# Mutating a minibinder against a DUF2147 protein

The target is a DUF2147 domain-containing protein from Weeksellaceae.

Target sequence: MKKFLWILILACNFAWAQMPDISNVWLNNSKPYIGTIGDRGQELKLKVNISEQNKKNDQEYFISGYSLVDENYAKFEGKVTITKYRDAKRKGVVFGEYELAEEAKGKHSGIFKGRFVYTFRWNKKTEKIEGQYIELIGDWKSYDGSLDFKTRLKNQ

Starting minibinder: MADEDPDPFSFLLLQMLRNQRAEVESGKYSKEEIDRIMRYLRRFEERNGPYAANYSPLEQEYDELMRLLEELRSQ

Computed backbone of the complex, before any changes:
């Protein structure tokens, strides 16, 4: 009975072509994403400290960390959701969305929301990843609705 | 013949394990830290096993890293 039940569980899993756990990608090798917020290009840093794949949805990752604009430090929690994957001969491209809610601490707290592209390239002979690129494009909106800034972040 | 081109994610997963191995080899870890890493790797296998089964470098790296951690924990 147990073997038969186990076989049925495995068959169901294979029928859905599960996505692998790439949660470490979002950690960005323990380095912040760096970019800009607002029209004047003020520097924005966003660091992911925790990244875990959702057990119930293999395209969704819970992430947390902090954002830094000048000296304004804010913790956030949120998620990254993969929406599409495409590959070419030597390149994989992952598309998705992110939504990161900052800890509420007054007028300068809000939500980062947008789209990302993750590109990775490999070499079949060396069996190594030769490059990875992550770009996040979206906005930051204050919780009270008074502020709305464009954001762009890259891994570096 | 077996598939000549592994899933592109298999290369990414292999890089993740190699990075973990480099950290383990470059530092000294407490028994608790080793246990945490071993729990992470068991989850990695649980979630990524189908990819490892079709790409022997990934399976080999997983096995070697687990063996290294077991040796370190026993010290």
């Amino acid at each position: 009975m147990k073997k038969f039940l186990w076989i049925l569980i495995l068959a169901c899993n294979f029928a859905w072509a599960q996505m692998p756990d790439i949660s470490n990608v979002w950690l960005n090798n323990s380095k912040p994403y760096i970019g800009t917020i607002g029209d004047r290009g003020q520097e924005l840093k966003l660091k992911v400290n925790i990244s875990e794949q959702n057990k119930k949805n293999d395209q969704e990752y819970f992430i947390s960390g902090y954002s830094l604009v000048d000296e304004n430090y804010a913790k956030f929690e949120g998620k990254v959701t993969i929406t599409k994957y495409r590959d070419a001969k030597r390149k994989g491209v992952v598309f998705g969305e992110y939504e990161l809610a900052e800890e509420a601490k007054g007028k300068h707290s809000g939500i980062f929301k947008g789209r990302f592209v993750y590109t990775f390239r490999w070499n079949k002979k060396t069996e190594k990843i030769e490059g990875q690129y992550i770009e996040l494009i979206g906005d930051w909106k204050s919780y009270d609705g008074s502020l709305d800034f464009k954001t762009r972040l890259k891994n570096q | 013949m077996a598939d000549e081109d592994p899933d592109p994610f298999s290369f990414l997963l292999l890089q993740m394990l190699r990075n973990q191995r480099a950290e383990v080899e470059s530092g000294k870890y407490s028994k608790e830290e080793i246990d945490r890493i071993m729990r992470y790797l068991r989850r990695f296998e649980e979630r990524n096993g189908p990819y490892a089964a079709n790409y022997s470098p990934l399976e080999q790296e997983y096995d070697e890293l687990m063996r290294l951690l077991e040796e370190l924990r026993s010290q």

Every structure here is a computer model, and every binding outcome is a prediction rather than a measurement.

## Round 1: F9N

Problem: Phe9, in the binder's first helix, nestles among the target's Met19, Pro20, Ile22, Tyr85, Val94 and Phe120. What is the predicted net effect of F9N on binding?

Solution: A net loss, with no reliable placement of the binder. Small, polar asparagine probably leaves this greasy pocket underfilled. The starting design remains the template.

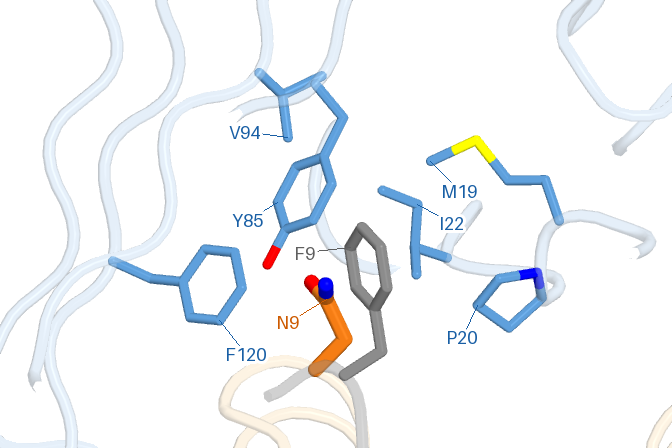
F9N laid onto the earlier design's pose near target Pro20, Tyr85 and Phe120, with the old side chain gray, the new one orange and target residues blue. Only one of the repeated predictions is pictured each time, with dashes for its possible hydrogen bonds; the text goes by what most predictions agree on, which may be fewer bonds.

## Round 2: Y55N

Problem: The binder's loop residue Tyr55 hydrogen-bonds to target Glu127. Is Y55N a predicted upgrade or downgrade?

Solution: A downgrade, and the binding mode becomes uncertain. Asparagine can hydrogen-bond too, but may be too short to reach.

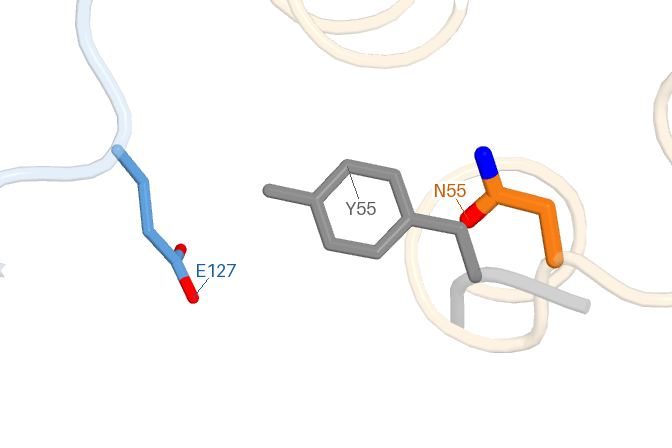
Y55N with target Glu127.

## Round 3: F9Y

Problem: F9Y adds a hydroxyl to the binder ring that sits against target Tyr85, Val94 and Phe120. Briefly: F9Y and predicted binding?

Solution: It impairs binding, leaving no convincing complex. The pocket likely has little room for a polar group that must shed its water.

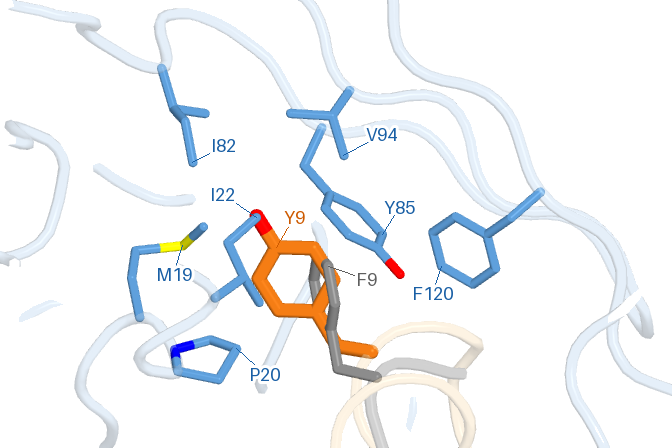
F9Y with target Met19, Tyr85, Val94 and Phe120.

## Round 4: F11N

Problem: Phe11, in the binder's first helix, rests against target Trp122 and Glu127. Is F11N predicted to bind worse than the template?

Solution: Yes, worse, and the model cannot settle on an arrangement. Tryptophan's broad face probably prefers a nonpolar neighbor.

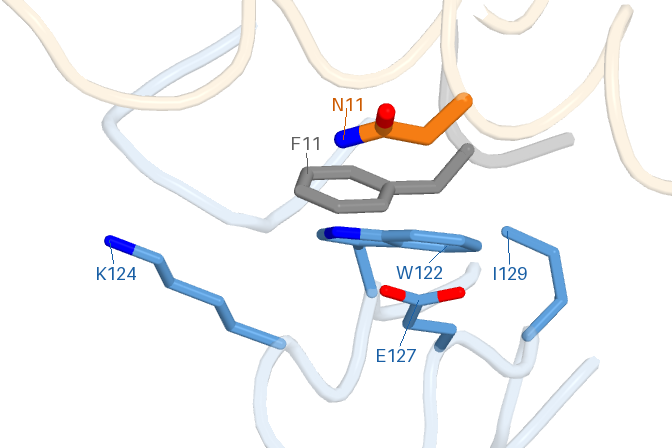
F11N with target Trp122 and Glu127.

## Round 5: L12F

Problem: Leu12, next along that binder helix, touches target Ile22, Val25, Tyr118 and Ile129. Evaluate L12F: better, worse or equivalent predicted binder?

Solution: A worse binder, with no trustworthy docking. Phenylalanine is hydrophobic too, so its size or rigid shape is the likely trouble.

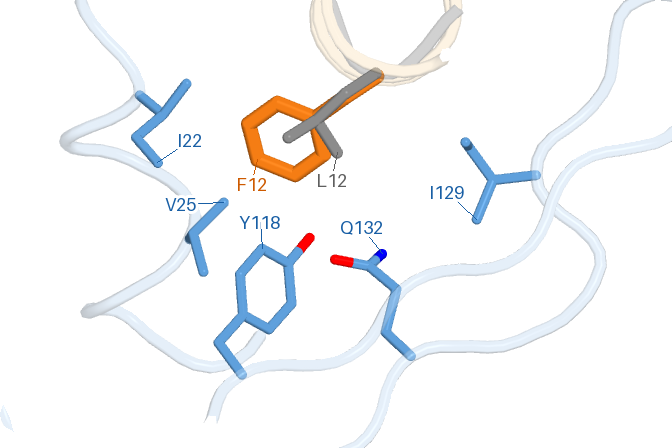
L12F laid onto the earlier design's pose near target Ile22, Val25, Tyr118 and Ile129.

## Round 6: N48Q

Problem: Asn48, in the binder's second helix, lies against target Asp21 and hydrogen-bonds to its backbone. Statement: N48Q would impair recognition. True?

Solution: True, by prediction, and the binder's position is in doubt. The extra methylene may push the amide past its partner.

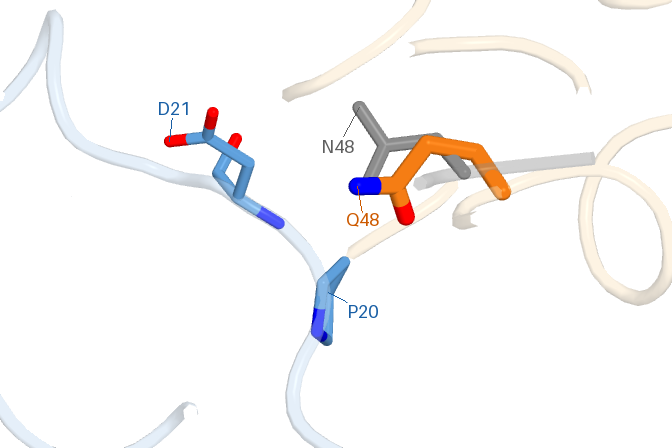
N48Q with target Pro20 and Asp21.

## Round 7: N48H

Problem: N48H replaces the binder amide that bonds to target Asp21 with a ring. What is the predicted net effect?

Solution: A net loss, again without a dependable complex. Together with glutamine, this suggests the site is tuned to asparagine's size and geometry.

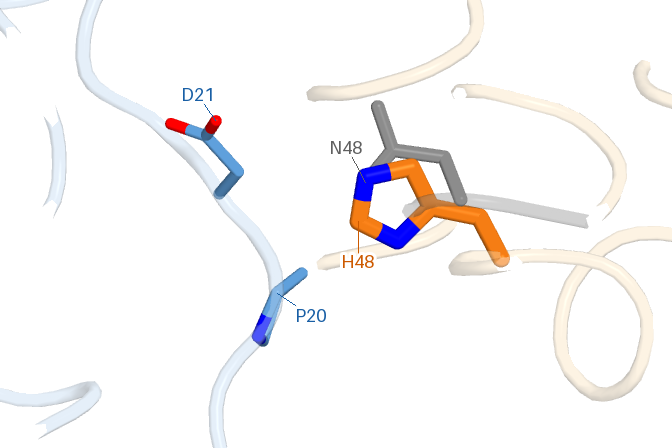
N48H with target Pro20 and Asp21.

## Round 8: L12R

Problem: Binder Leu12 sits among target Ile22, Val25, Tyr118 and Ile129. Is L12R a predicted upgrade or downgrade?

Solution: A downgrade, with no clear bound arrangement. Arginine is larger than leucine, like phenylalanine, and probably pays extra for burying a charge.

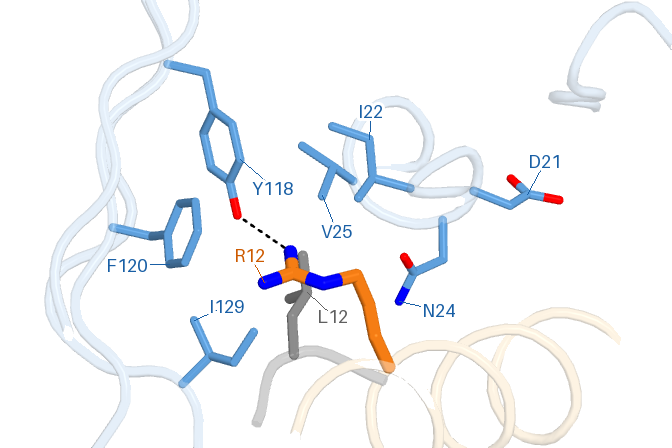
L12R with target Ile22, Val25, Tyr118 and Ile129.

## Round 9: R47W

Problem: Arg47, in the binder's second helix, forms a salt bridge with target Asp21 and hydrogen-bonds to Gln53's side chain and backbone. Briefly: R47W and predicted binding?

Solution: It impairs binding, and the placement is unreliable. A bulky indole may fit poorly among these polar residues.

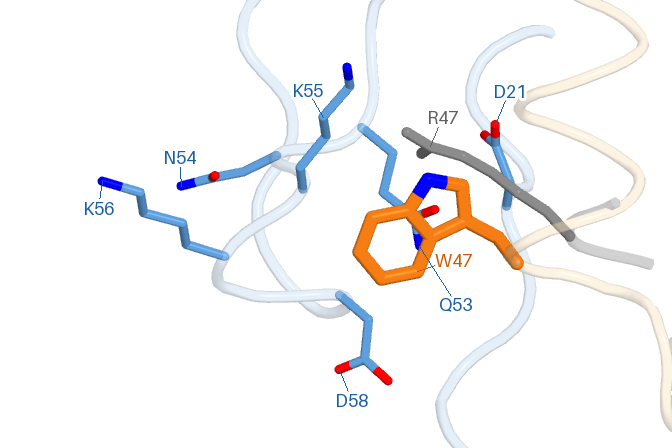
R47W with target Asp21, Gln53 and Lys55.

## Round 10: Y51S

Problem: Tyr51, in the same binder helix, covers target Pro20 and hydrogen-bonds to Gln18's backbone. Is Y51S predicted to bind worse?

Solution: Yes, worse, and no credible complex emerges. Serine keeps a hydroxyl but likely lacks both the reach and the surface to cover proline.

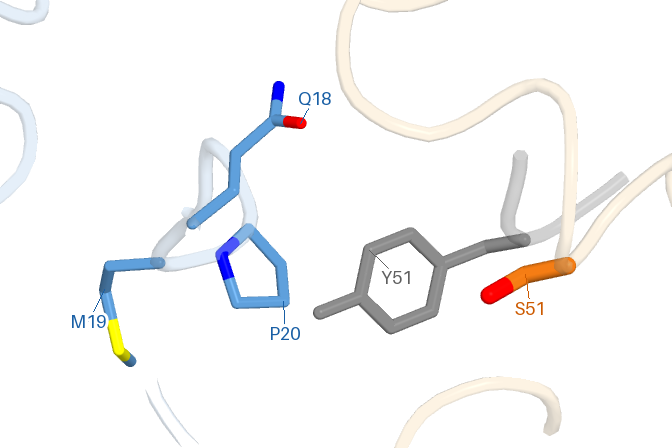
Y51S with target Gln18, Met19 and Pro20.

## Round 11: R47H

Problem: R47H swaps out the binder arginine that engages target Asp21 and Gln53. Better, worse or equivalent predicted binder?

Solution: About equivalent, so the template stands. His47 lacks the salt bridge but hydrogen-bonds to target Gln18, Gln53 and Met19's backbone, while touching Pro20 and Asp21. These contacts plausibly compensate.

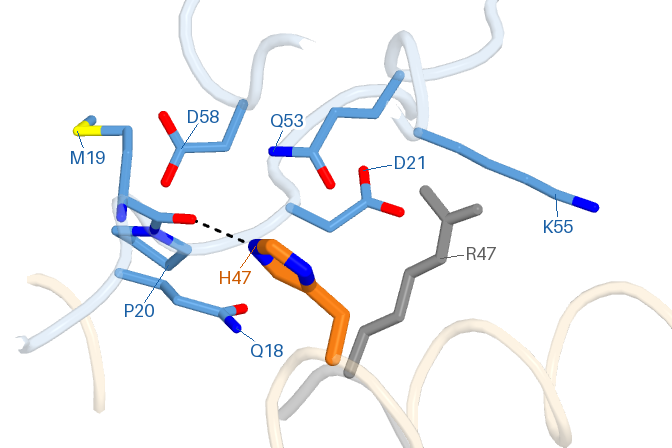
R47H with target Gln18, Met19, Asp21 and Gln53.

## Round 12: Y40F

Problem: Tyr40, in the binder's second helix, hydrogen-bonds to target Asn24. Statement: Y40F would impair recognition. True?

Solution: Not true; predicted recognition holds roughly steady, and the template is unchanged. Phe40 only grazes Asn24, while binder Asp5 gains contact with target Lys124. The hydrogen bond appears dispensable.

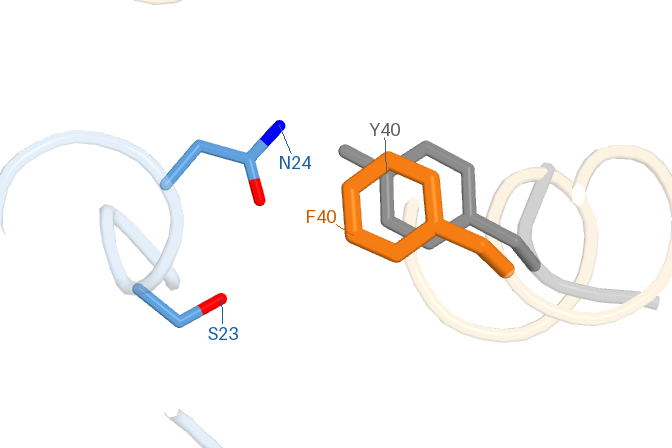
Y40F with target Ser23 and Asn24.

## Round 13: M16I

Problem: Met16, in the binder's first helix, leans on target Asn24. What is the predicted net effect of M16I?

Solution: A net gain, making this the new template. Ile16 still meets Asn24, and binder Tyr40 loses its hydrogen bond there. The contacts do not explain the gain, though a less flexible side chain might help.

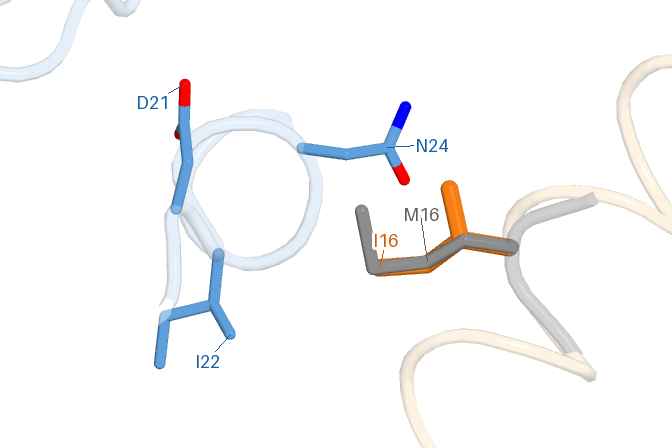
M16I with target Asp21, Ile22 and Asn24.

## Round 14: F11L

Problem: Binder Phe11 lies against target Trp122 and Glu127. Is F11L a predicted upgrade or downgrade?

Solution: An upgrade, and it joins M16I in the template. Leu11 keeps Trp122 but drops Glu127, and binder Asn48 loses a contact with target Pro20. Given asparagine's result, the position seems to need a nonpolar group, and compact leucine may fit more easily than a ring.

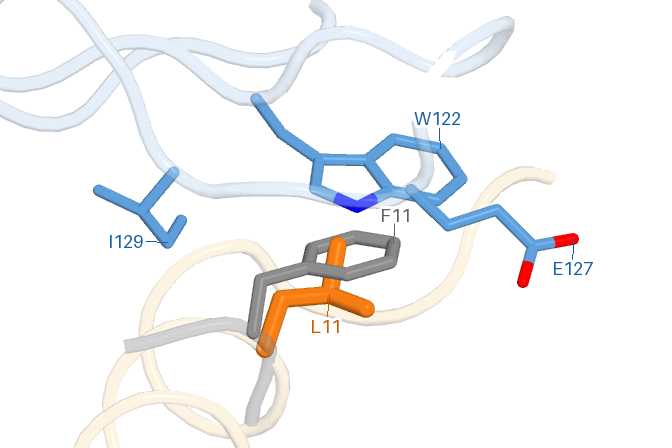
F11L with target Trp122, Glu127 and Ile129.

## Round 15: P8L

Problem: Pro8, near the start of the binder's first helix, now touches target Asp87, Lys91 and Phe120. Briefly: P8L and predicted binding?

Solution: It improves binding and is carried forward. Leu8 keeps those neighbors and adds target Arg90, though binder Arg43 loses a salt bridge to target Glu52. Leucine's longer reach probably covers more of Phe120 and the nonpolar stems of the basic residues.

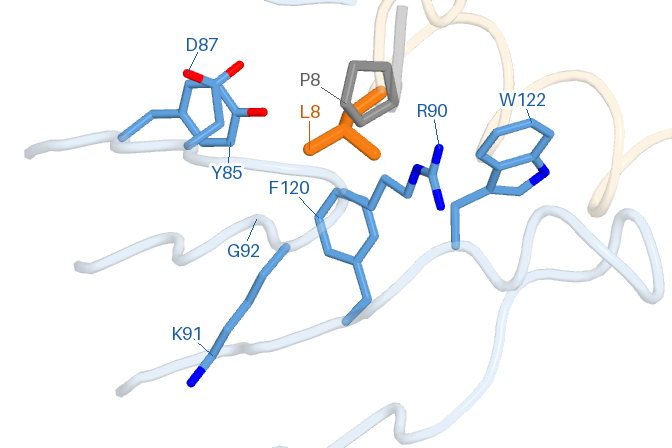
P8L with target Asp87, Arg90, Lys91 and Phe120.

## Round 16: D5T

Problem: Asp5, in the binder's opening loop, touches target Trp122 and forms salt bridges with Arg90 and Lys124. Is D5T predicted to bind worse than the template?

Solution: Yes, worse, so aspartate stays. Thr5 merely brushes Trp122. Removing the negative charge from this basic patch is the likely cost.

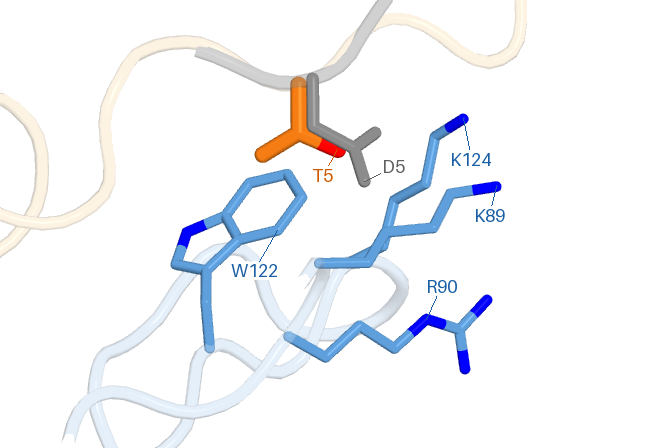
D5T with target Arg90, Trp122 and Lys124.

## Round 17: F9M

Problem: In the template, binder Phe9 contacts target Met19, Pro20, Tyr85, Val94 and Phe120. Evaluate F9M: better, worse or equivalent predicted binder?

Solution: Roughly equivalent, and phenylalanine stays. Met9 retains only Pro20 and Tyr85, and binder Leu12 slips off target Tyr118. Set against asparagine and tyrosine on the starting design, this suggests that being nonpolar matters more than being aromatic.

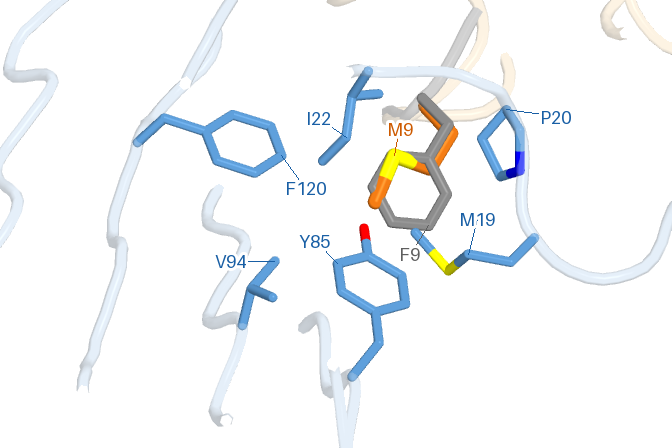
F9M with target Pro20, Tyr85, Val94 and Phe120.

## Round 18: R47Y

Problem: Binder Arg47 now lies against target Asp21 and Lys55 and hydrogen-bonds to Gln53's backbone. Statement: R47Y would impair recognition. True?

Solution: True, and the predicted loss is large. Tyr47 keeps Asp21 and Lys55 but loses the hydrogen bond. New salt bridges from binder Arg43 and Glu46 to target Glu52 and Lys55, respectively, do not rescue it. Arginine and histidine both bond to Gln53, which large aromatics may be unable to do.

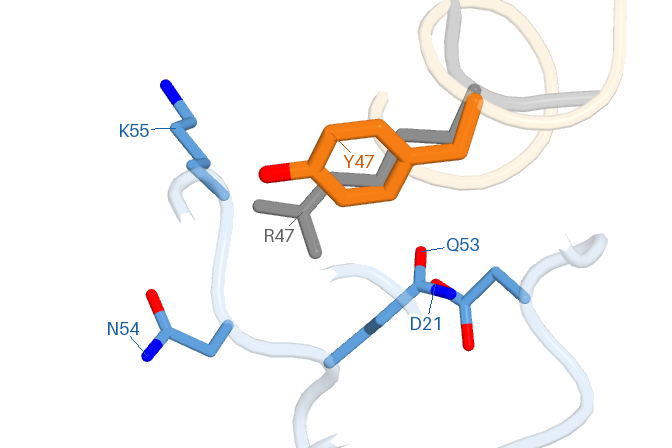
R47Y with target Asp21, Gln53 and Lys55.

## The resulting design

The best design combines M16I, F11L and P8L. It is predicted to bind far better than the starting minibinder, with a confidently modeled interface.

Final sequence: MADEDPDLFSLLLLQILRNQRAEVESGKYSKEEIDRIMRYLRRFEERNGPYAANYSPLEQEYDELMRLLEELRSQ

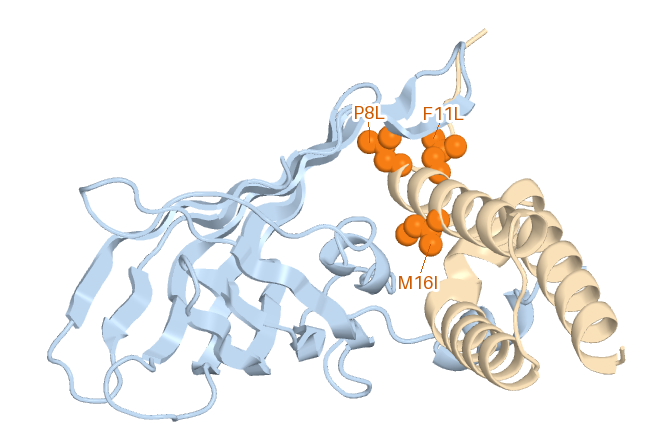
The final complex, with the target pale blue, the binder pale orange and side chains that differ from the start as orange spheres.

## What this target wants

The predictions favor a nonpolar face on the binder's first helix: leucine at 8 against target Phe120, phenylalanine or methionine at 9 by Pro20 and Tyr85, leucine at 11 on Trp122, leucine at 12 by Tyr118 and Ile129, and isoleucine at 16 beside Asn24.

Around that face, they favor well-placed polar groups. Binder Asp5 pairs with target Arg90 and Lys124, Asn48 bonds to Asp21's backbone, and Tyr51 spans Gln18 and Pro20. Position 47 suits arginine or histidine, reaching target Gln53. Binder Tyr40's hydroxyl looks optional.

The models argue against polar groups at binder positions 9 and 11, larger residues at 12 and 48, tryptophan or tyrosine at 47, shortening Tyr51 or Tyr55, and removing the charge at 5.